# Designing an antibody Fv against a molybdopterin synthase sulfur carrier subunit

The target is the molybdopterin synthase sulfur carrier subunit from Panagrolaimidae, possibly a single domain of it.

Target sequence: MTFEVHILLFGSARELAGNDRIKINVKPQTTTAEIVHEISEKYPILKEIAPHCVLAVGERYRHHHERLFLESSTEIALIPPISGG

Starting Fv, numbered sequentially along each chain: VH: QVQLQESGAELVRPGASVKLSCKASGYTFTSSFANWVKQRPGQGLEWIGNINEYNDDTNYNQKFKDKATLTVDKSSNTAYIQLSSPTSEDSAVYYCTRVYKRIEYWGQGTTLTVSA VL: DIQLTQSPALMSASPGEKVTMTCSASSSVDSIYWYQQKPRSSPKPWIYLTSKLASGVPARFSGSGSGTSYSLTISSMEAEDAATYYCQQRRSSPPTFGGGTKLELK

Folding the sequences together gives this model.
Amino acid sequence: MTFEVHILLFGSARELAGNDRIKINVKPQTTTAEIVHEISEKYPILKEIAPHCVLAVGERYRHHHERLFLESSTEIALIPPISGG
Amino acid sequence: QVQLQESGAELVRPGASVKLSCKASGYTFTSSFANWVKQRPGQGLEWIGNINEYNDDTNYNQKFKDKATLTVDKSSNTAYIQLSSPTSEDSAVYYCTRVYKRIEYWGQGTTLTVSA
Amino acid sequence: DIQLTQSPALMSASPGEKVTMTCSASSSVDSIYWYQQKPRSSPKPWIYLTSKLASGVPARFSGSGSGTSYSLTISSMEAEDAATYYCQQRRSSPPTFGGGTKLELK
């Protein structure tokens, strides 16, 4: 079963997407890699930067391929690397 | 060159539904959001909502959720806002905006006048 | 909703004067966007991400701030700078605008 979560966008990700957040469908048990994949599929404009971003889930930065347990209230942020524009 | 061309000024009677349009040109398909912004004299600027042209992801300011309906026509690169049961409070200039390649573009605005 | 309060609502400046206007947020935001609007025209993006100038904006403009307190500065007023300036936040949905600062040439 999947449910919808919001991904908060910051910095270049916000500017590239043109919105402060996006919506994706996730499983309750998933990985950071699967979330990045879903972002890239649903929002192709983000495809090139999303693999280079850090995910923050529950106020913690997460490693690539880290296993996650999500609820519909879970906040997820896509944080691009610090770079100029 | 990217341009957002909004539909022409509208004069409507109260209760007569109205649909405003915003055609984007000068770029190829993206997954950008088309935003709508309302401006009344003395009331400043209010964000109404947006819609993603790729996947139809639609977001509304709660204030406008029962007033505005946002749609897109992907084949013509045109975004629409439909205003239900207009009243004098809906008289305003309506702007569409989009971000393309990190540049924010604004349409010229559509003046809507709702009169008896 | 995050409220943005711009101060002053109305100000005048002579050519050459330094102009500073402020935008105060009801809770912390990550950045502020500024727009310039002249009569009968749409708002124009002016400053984005707090301090970056949009294309074509003169170098006499600058933006700064963090948290709840942000400002737009014109180092030396020019006649063409007379306009209304709006700030906007995009940290929290819905995005919201300040009420504007109208800058007049004295």

Every structure and every effect on binding here comes from computation, not experiment.

Round 1. The swaps are VH R102L and VL P95Y. (Residues marked VH or VL are the binder's; unmarked ones are the target's.) VH Arg102, in CDR-H3, rests against Leu16, while VL Pro95, in CDR-L3, has no stable contact. This form is predicted to grip the target more tightly and becomes the reference, the design to beat. VH Leu102 lies against Glu15 and Leu16, and VL Tyr95 packs against and hydrogen-bonds to Asn19 and Asp20. Leucine plausibly suits its greasy neighbour while tyrosine reaches a polar loop, though either could drive the gain.

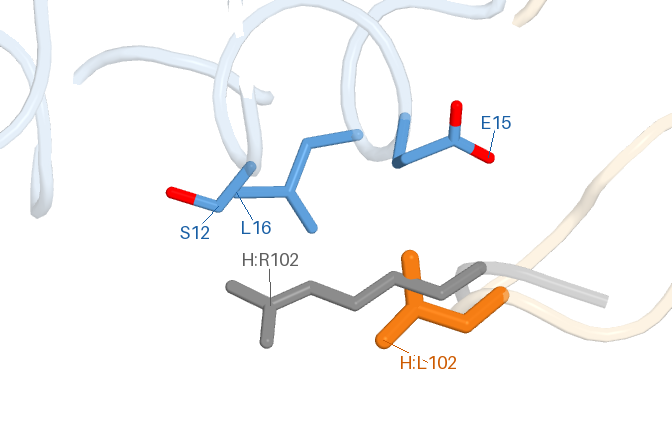
VH R102L beside Ser12, Glu15 and Leu16, with the old side chain gray, the new one orange and target residues blue. The close-ups each come from a single predicted structure, whose polar contacts are dashed; the discussion ignores those that don't recur across predictions.

Round 2. VH N55Y comes with VL R91D. VH Asn55, in CDR-H2, hydrogen-bonds to the Lys42 backbone and touches Lys42 and Tyr43; VL Arg91 sits near the similarly charged Arg14. Predicted affinity goes down. The complex cannot be modelled reliably, so contacts offer no explanation.

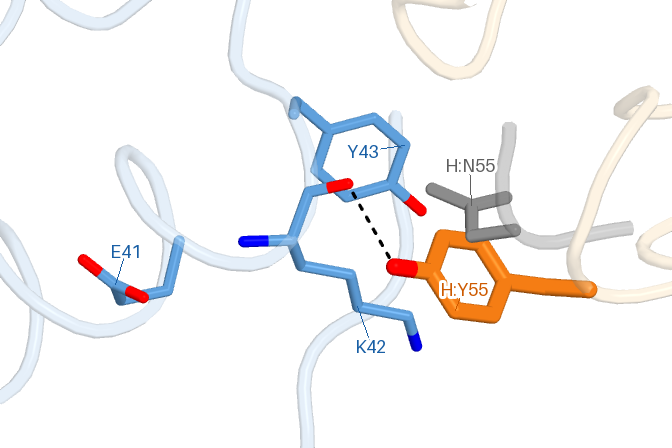
VH N55Y near Glu41, Lys42 and Tyr43.

Round 3. VH N52S and VH T58V alter CDR-H2, where VH Asn52 touches Tyr43 and the VH Thr58 backbone hydrogen-bonds to Lys23. The modelled variant engages the target less strongly than the reference. VH Ser52 only grazes Tyr43, VH Val58 has no lasting contact, and VH Asn55 trades its Lys42 bond and packing for a bond to Tyr43. The loop probably sits less snugly.

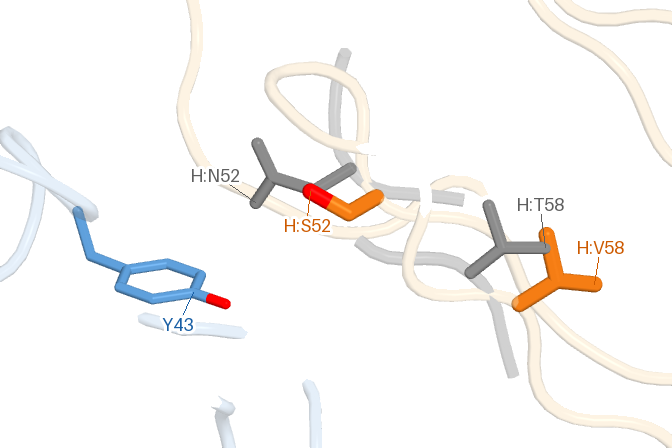
VH N52S and T58V, with Tyr43.

Round 4. VH D57E accompanies VL Y95F. VH Asp57 forms a salt bridge with Lys23 and a hydrogen bond with Tyr43; VL Tyr95 bonds to Asn19 and Asp20. This form is expected to grip about as tightly, and the reference stands. VH Glu57 loses the bridge but still touches both partners, and VL Phe95 keeps only the ring packing. New hydrogen bonds, from VH Ser32 to Ala17 and VL Ser93 to Asp20, may compensate.

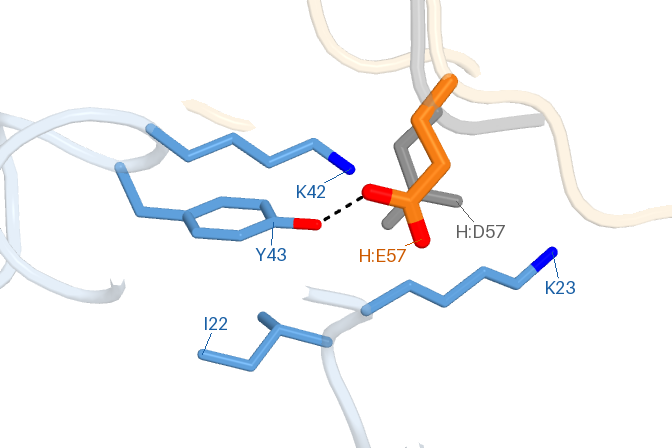
VH D57E among Ile22, Lys23, Lys42 and Tyr43.

Round 5. VH Y54D and VH N55D replace a ring lying against Lys42 and Pro44 and the amide bonded to the Lys42 backbone. Computed affinity falls. The pose shifts, leaving VH Asp54 without a stable partner and VH Asp55 only brushing the target. Short carboxylates seem poor substitutes for this packing and backbone bond, even beside a lysine.

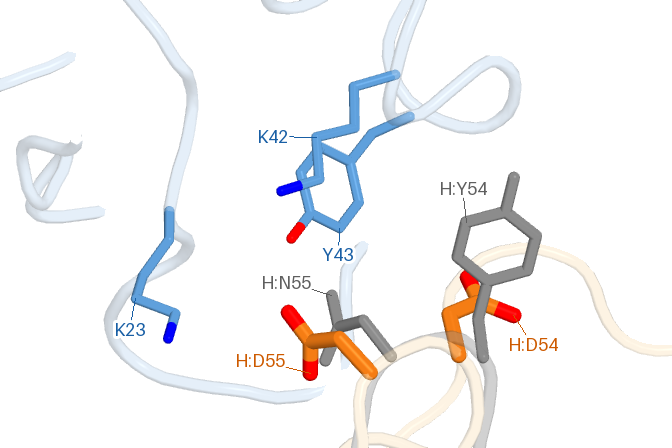
VH Y54D and N55D near Lys23, Lys42 and Tyr43, with the old binder laid onto the new pose.

Round 6. VH Y54R replaces the ring on Lys42 and Pro44, and VH T58S changes the residue whose backbone holds Lys23. Predicted engagement is weaker than the reference's. VH Arg54 keeps only Pro44, and VH Ser58 scarcely reaches Lys23. A positive side chain may sit badly beside Lys42, though the lost Lys23 bond could also matter.

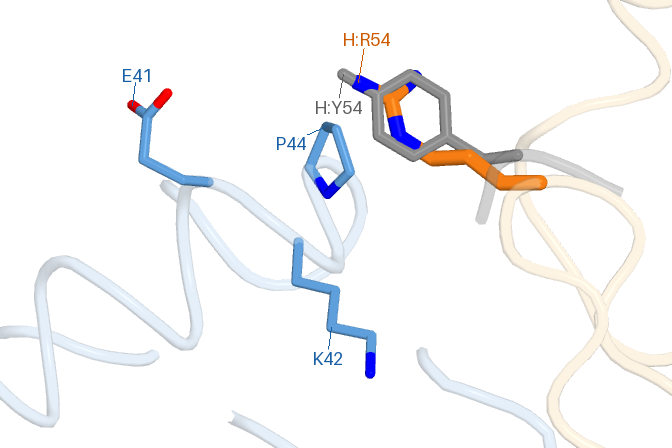
VH Y54R near Glu41, Lys42 and Pro44.

Round 7. The swaps are VH F33Y and VL R91K. VH Phe33, in CDR-H1, lies against Asn19, and VL Arg91 is close to Arg14. The modelled grip tightens, making this the new reference. VH Tyr33 still touches Asn19, while VL Lys91 only skims Arg14 and Asp20. VL Ser31 gains a bond to Arg14 and VL Tyr33 packs against Glu15, although VH Asp57 loses its Tyr43 bond and VH Thr58 its Lys23 bond. Eased repulsion near Arg14 is a plausible contributor.

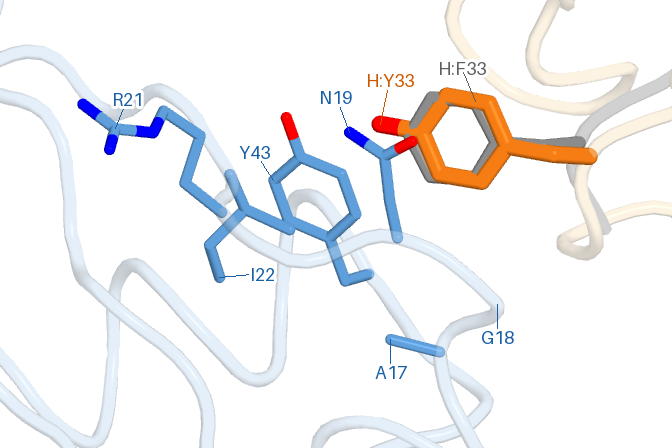
VH F33Y beside Ala17, Gly18, Asn19, Arg21, Ile22 and Tyr43.

Round 8. VH L102K and VL Y95L replace the leucine against Glu15 and Leu16 and the tyrosine bonded to Asn19 and Asp20. Predicted affinity drops. VH Lys102 keeps both contacts, but VL Leu95 makes no consistent one. The missing ring is the likelier cause, despite new bonds from VL Ser93 to Asp20.

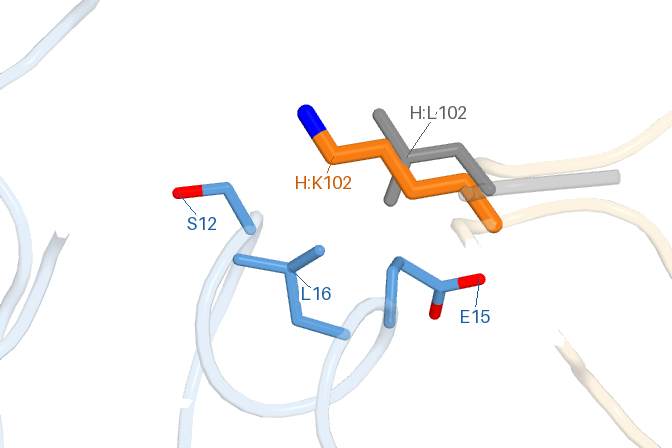
VH L102K beside Ser12, Glu15 and Leu16.

Round 9. VH N55S shortens the side chain bonded to the Lys42 backbone, and VL K91R restores arginine where lysine skims Arg14 and Asp20. The variant is predicted to engage far less strongly than the reference. VH Ser55 retains the packing but not the bond. VL Arg91 again puts its charge near Arg14, and the VL Ser31 bond to Arg14 disappears. Both swaps may cost something.

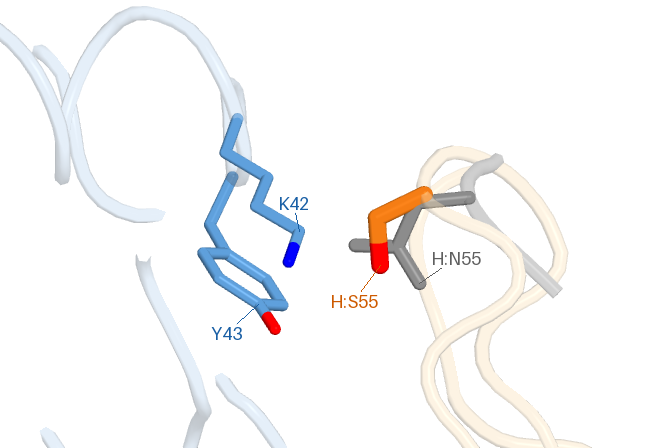
VH N55S beside Lys42 and Tyr43.

Round 10. VL Y33S and VL Y95L remove two tyrosines: the first, in CDR-L1, packs against and hydrogen-bonds to Glu15, and the second holds Asn19 and Asp20. The computed grip is much looser. Neither replacement maintains a contact, probably because neither has tyrosine's reach.

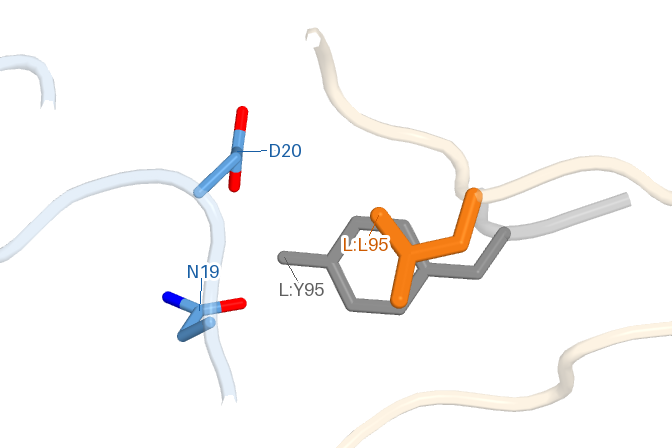
VL Y95L near Asn19 and Asp20.

Round 11. VH Y54F trims the hydroxyl from the ring on Lys42 and Pro44, while VL D30Y replaces the salt-bridge partner of Arg14. Expected affinity falls sharply. VH Phe54 preserves the packing, but VL Tyr30 lies against Phe10, and Arg14 loses both the bridge and its bond from VL Ser31. That points to the aspartate as the costlier loss.

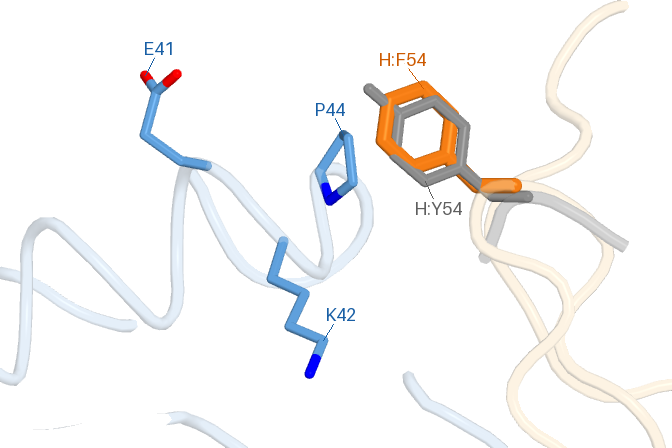
VH Y54F near Glu41, Lys42 and Pro44.

Round 12. VH Y33F and VL Y95F strip the hydroxyls from the ring touching Asn19 and the ring bonded to Asn19 and Asp20. Modelled engagement is weaker than the reference's. VH Phe33 extends its contacts to Ile22 and Tyr43, while VL Phe95 packs without hydrogen bonding. Since round 4 tolerates VL Phe95, suspicion leans toward VH Phe33, though its contacts do not show why.

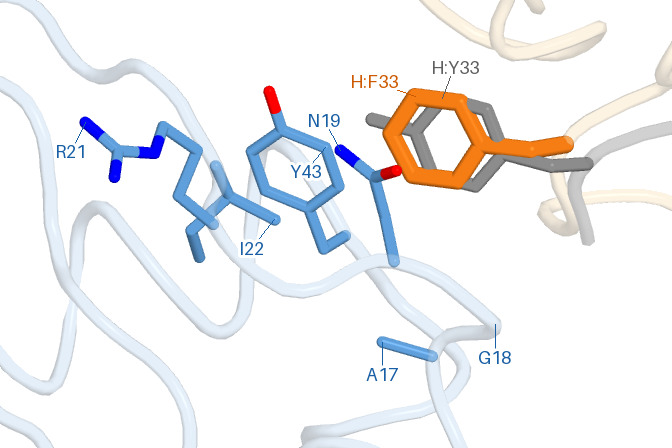
VH Y33F near Ala17, Gly18, Asn19, Arg21, Ile22 and Tyr43.

Round 13. VH Y33F now pairs with VL Y95L, changing the same tyrosines at Asn19 and Asp20. This form is predicted to grip far less tightly. VH Phe33 behaves as before, but VL Leu95 hardly reaches Asp20. Only VL position 95 differs from round 12, so the steeper fall suggests that the ring itself matters there.

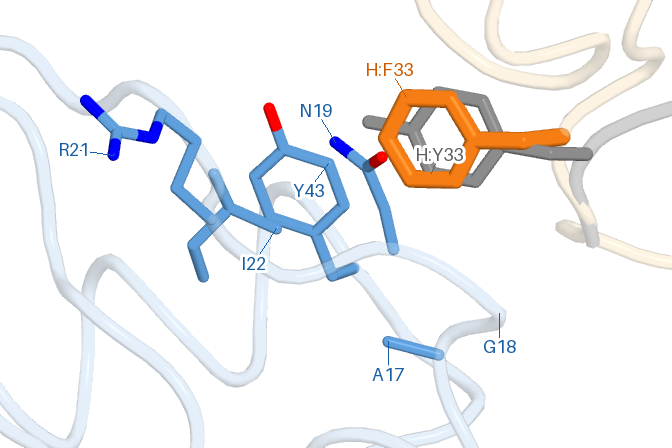
VH Y33F with Ala17, Gly18, Asn19, Arg21, Ile22 and Tyr43.

Round 14. VH Y33F, at the Asn19 contact, is combined with VH N55D, at the bond to the Lys42 backbone. Predicted affinity goes down steeply. VH Phe33 touches Asn19 and Ile22. VH Asp55 gains a salt bridge with Lys42 but loses the backbone bond and packing, and VH Tyr54 leaves Pro44. Unlike asparagine, a carboxylate cannot donate a hydrogen bond, and an exposed bridge may be poor compensation.

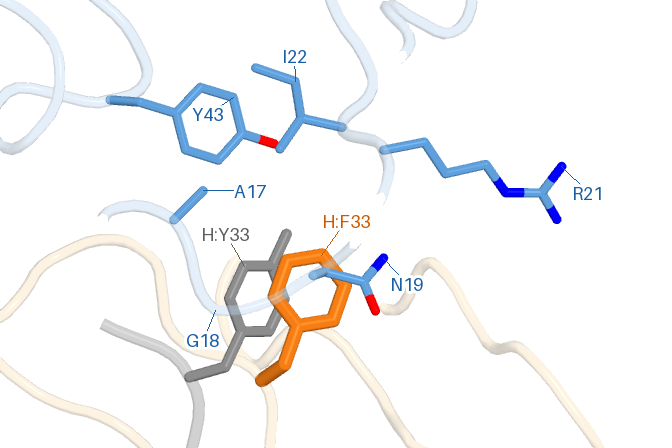
VH Y33F alongside Ala17, Gly18, Asn19, Arg21, Ile22 and Tyr43.

Round 15. The swaps are VH V99N and VL L49I. VH Val99, in CDR-H3, grazes Glu15, and VL Leu49, in CDR-L2, packs against it. The variant is computed to engage more strongly than the reference and replaces it. Both new residues make the same contacts as the old, leaving the gain unexplained.

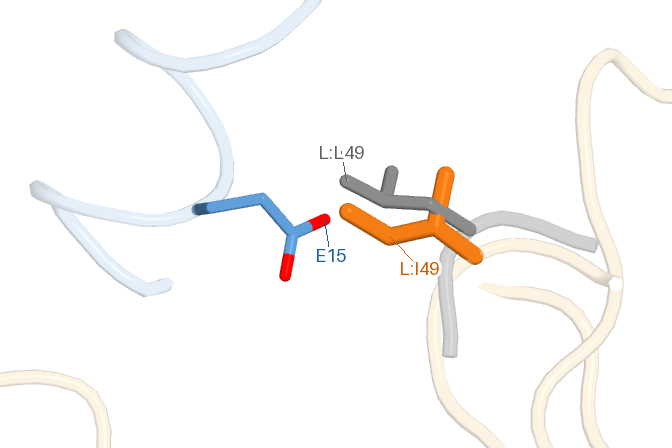
VL L49I beside Glu15.

Round 16. VH S31T comes with VL K52R. VH Ser31 hydrogen-bonds to the Ile45 backbone, and VL Lys52 has no regular partner. The predicted grip is about the same, so the reference stays. Neither new residue holds a contact, but a bond from VH Ser32 to the Ala17 backbone may offset the loss.

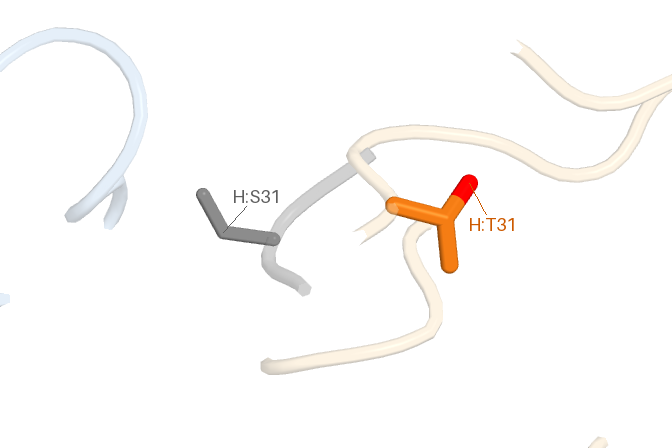
VH S31T, with the old binder laid onto the new pose and no target residue close enough to draw.

Round 17. VH N55Y replaces the asparagine on Lys42 and Tyr43, and VL K52R again changes a lysine without a partner. Modelled affinity drops heavily. VH Tyr55 keeps the backbone bond and packing, but VH Tyr54 loses Lys42 and Pro44; VL Arg52 just brushes Ser83. As round 16 tolerates that arginine, the likelier cause is the bulky new ring displacing its neighbour.

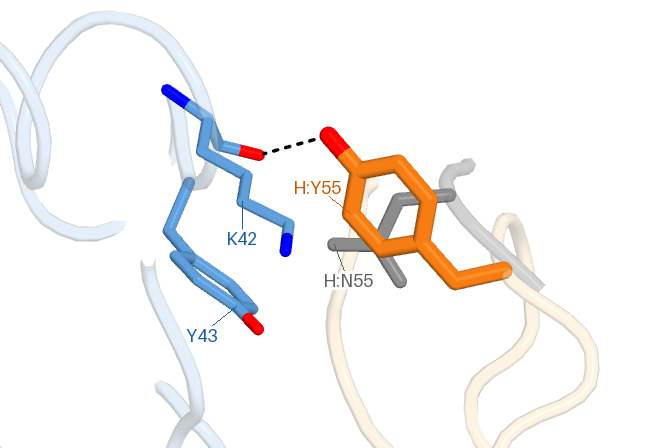
VH N55Y beside Lys42 and Tyr43.

The best design is that of round 15, carrying VH F33Y, V99N and R102L with VL L49I, R91K and P95Y. It is predicted to bind far better than the start, with moderate confidence in the modelled interface.

Final sequence: VH: QVQLQESGAELVRPGASVKLSCKASGYTFTSSYANWVKQRPGQGLEWIGNINEYNDDTNYNQKFKDKATLTVDKSSNTAYIQLSSPTSEDSAVYYCTRNYKLIEYWGQGTTLTVSA VL: DIQLTQSPALMSASPGEKVTMTCSASSSVDSIYWYQQKPRSSPKPWIYITSKLASGVPARFSGSGSGTSYSLTISSMEAEDAATYYCQQRKSSPYTFGGGTKLELK

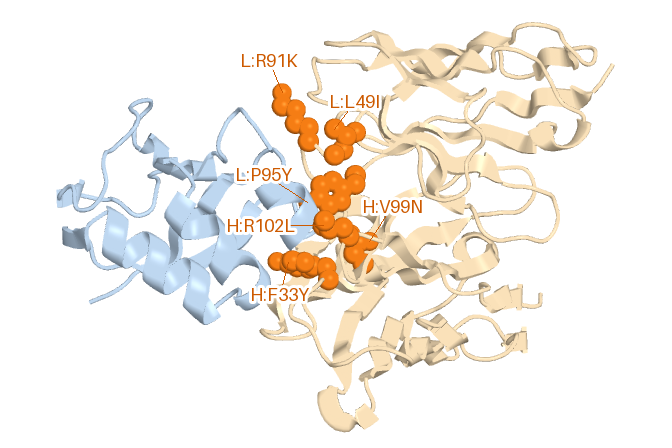
The final complex, with the target pale blue, the binder pale orange and side chains that differ from the start as orange spheres.

Because the swaps come in pairs, most single-position preferences are inferences. At the helix bearing Arg14, Glu15 and Leu16, the predictions favor aspartate at VL 30 and serine at VL 31 to hold Arg14, with lysine rather than arginine at VL 91. They favor tyrosine at VL 33 and isoleucine at VL 49 against Glu15, asparagine nearby at VH 99, and leucine at VH 102 against Leu16.

At the Asn19–Asp20 loop, they favor an aromatic ring at VL 95, preferably tyrosine, and tyrosine at VH 33, with VH Asn50 hydrogen-bonding to Asn19. Around Lys42 to Pro44, they favor tyrosine at VH 54 and asparagine at VH 55; every variant replacing either fares worse. The VH Asp57 bridge to Lys23 and the VH Ser31 bond to Ile45 appear more negotiable.

The predictions argue against charged residues at VH 54 or 55, bulk at VH 55, leucine at VL 95, shrinking VL Tyr33, and taking away Arg14's acidic partner.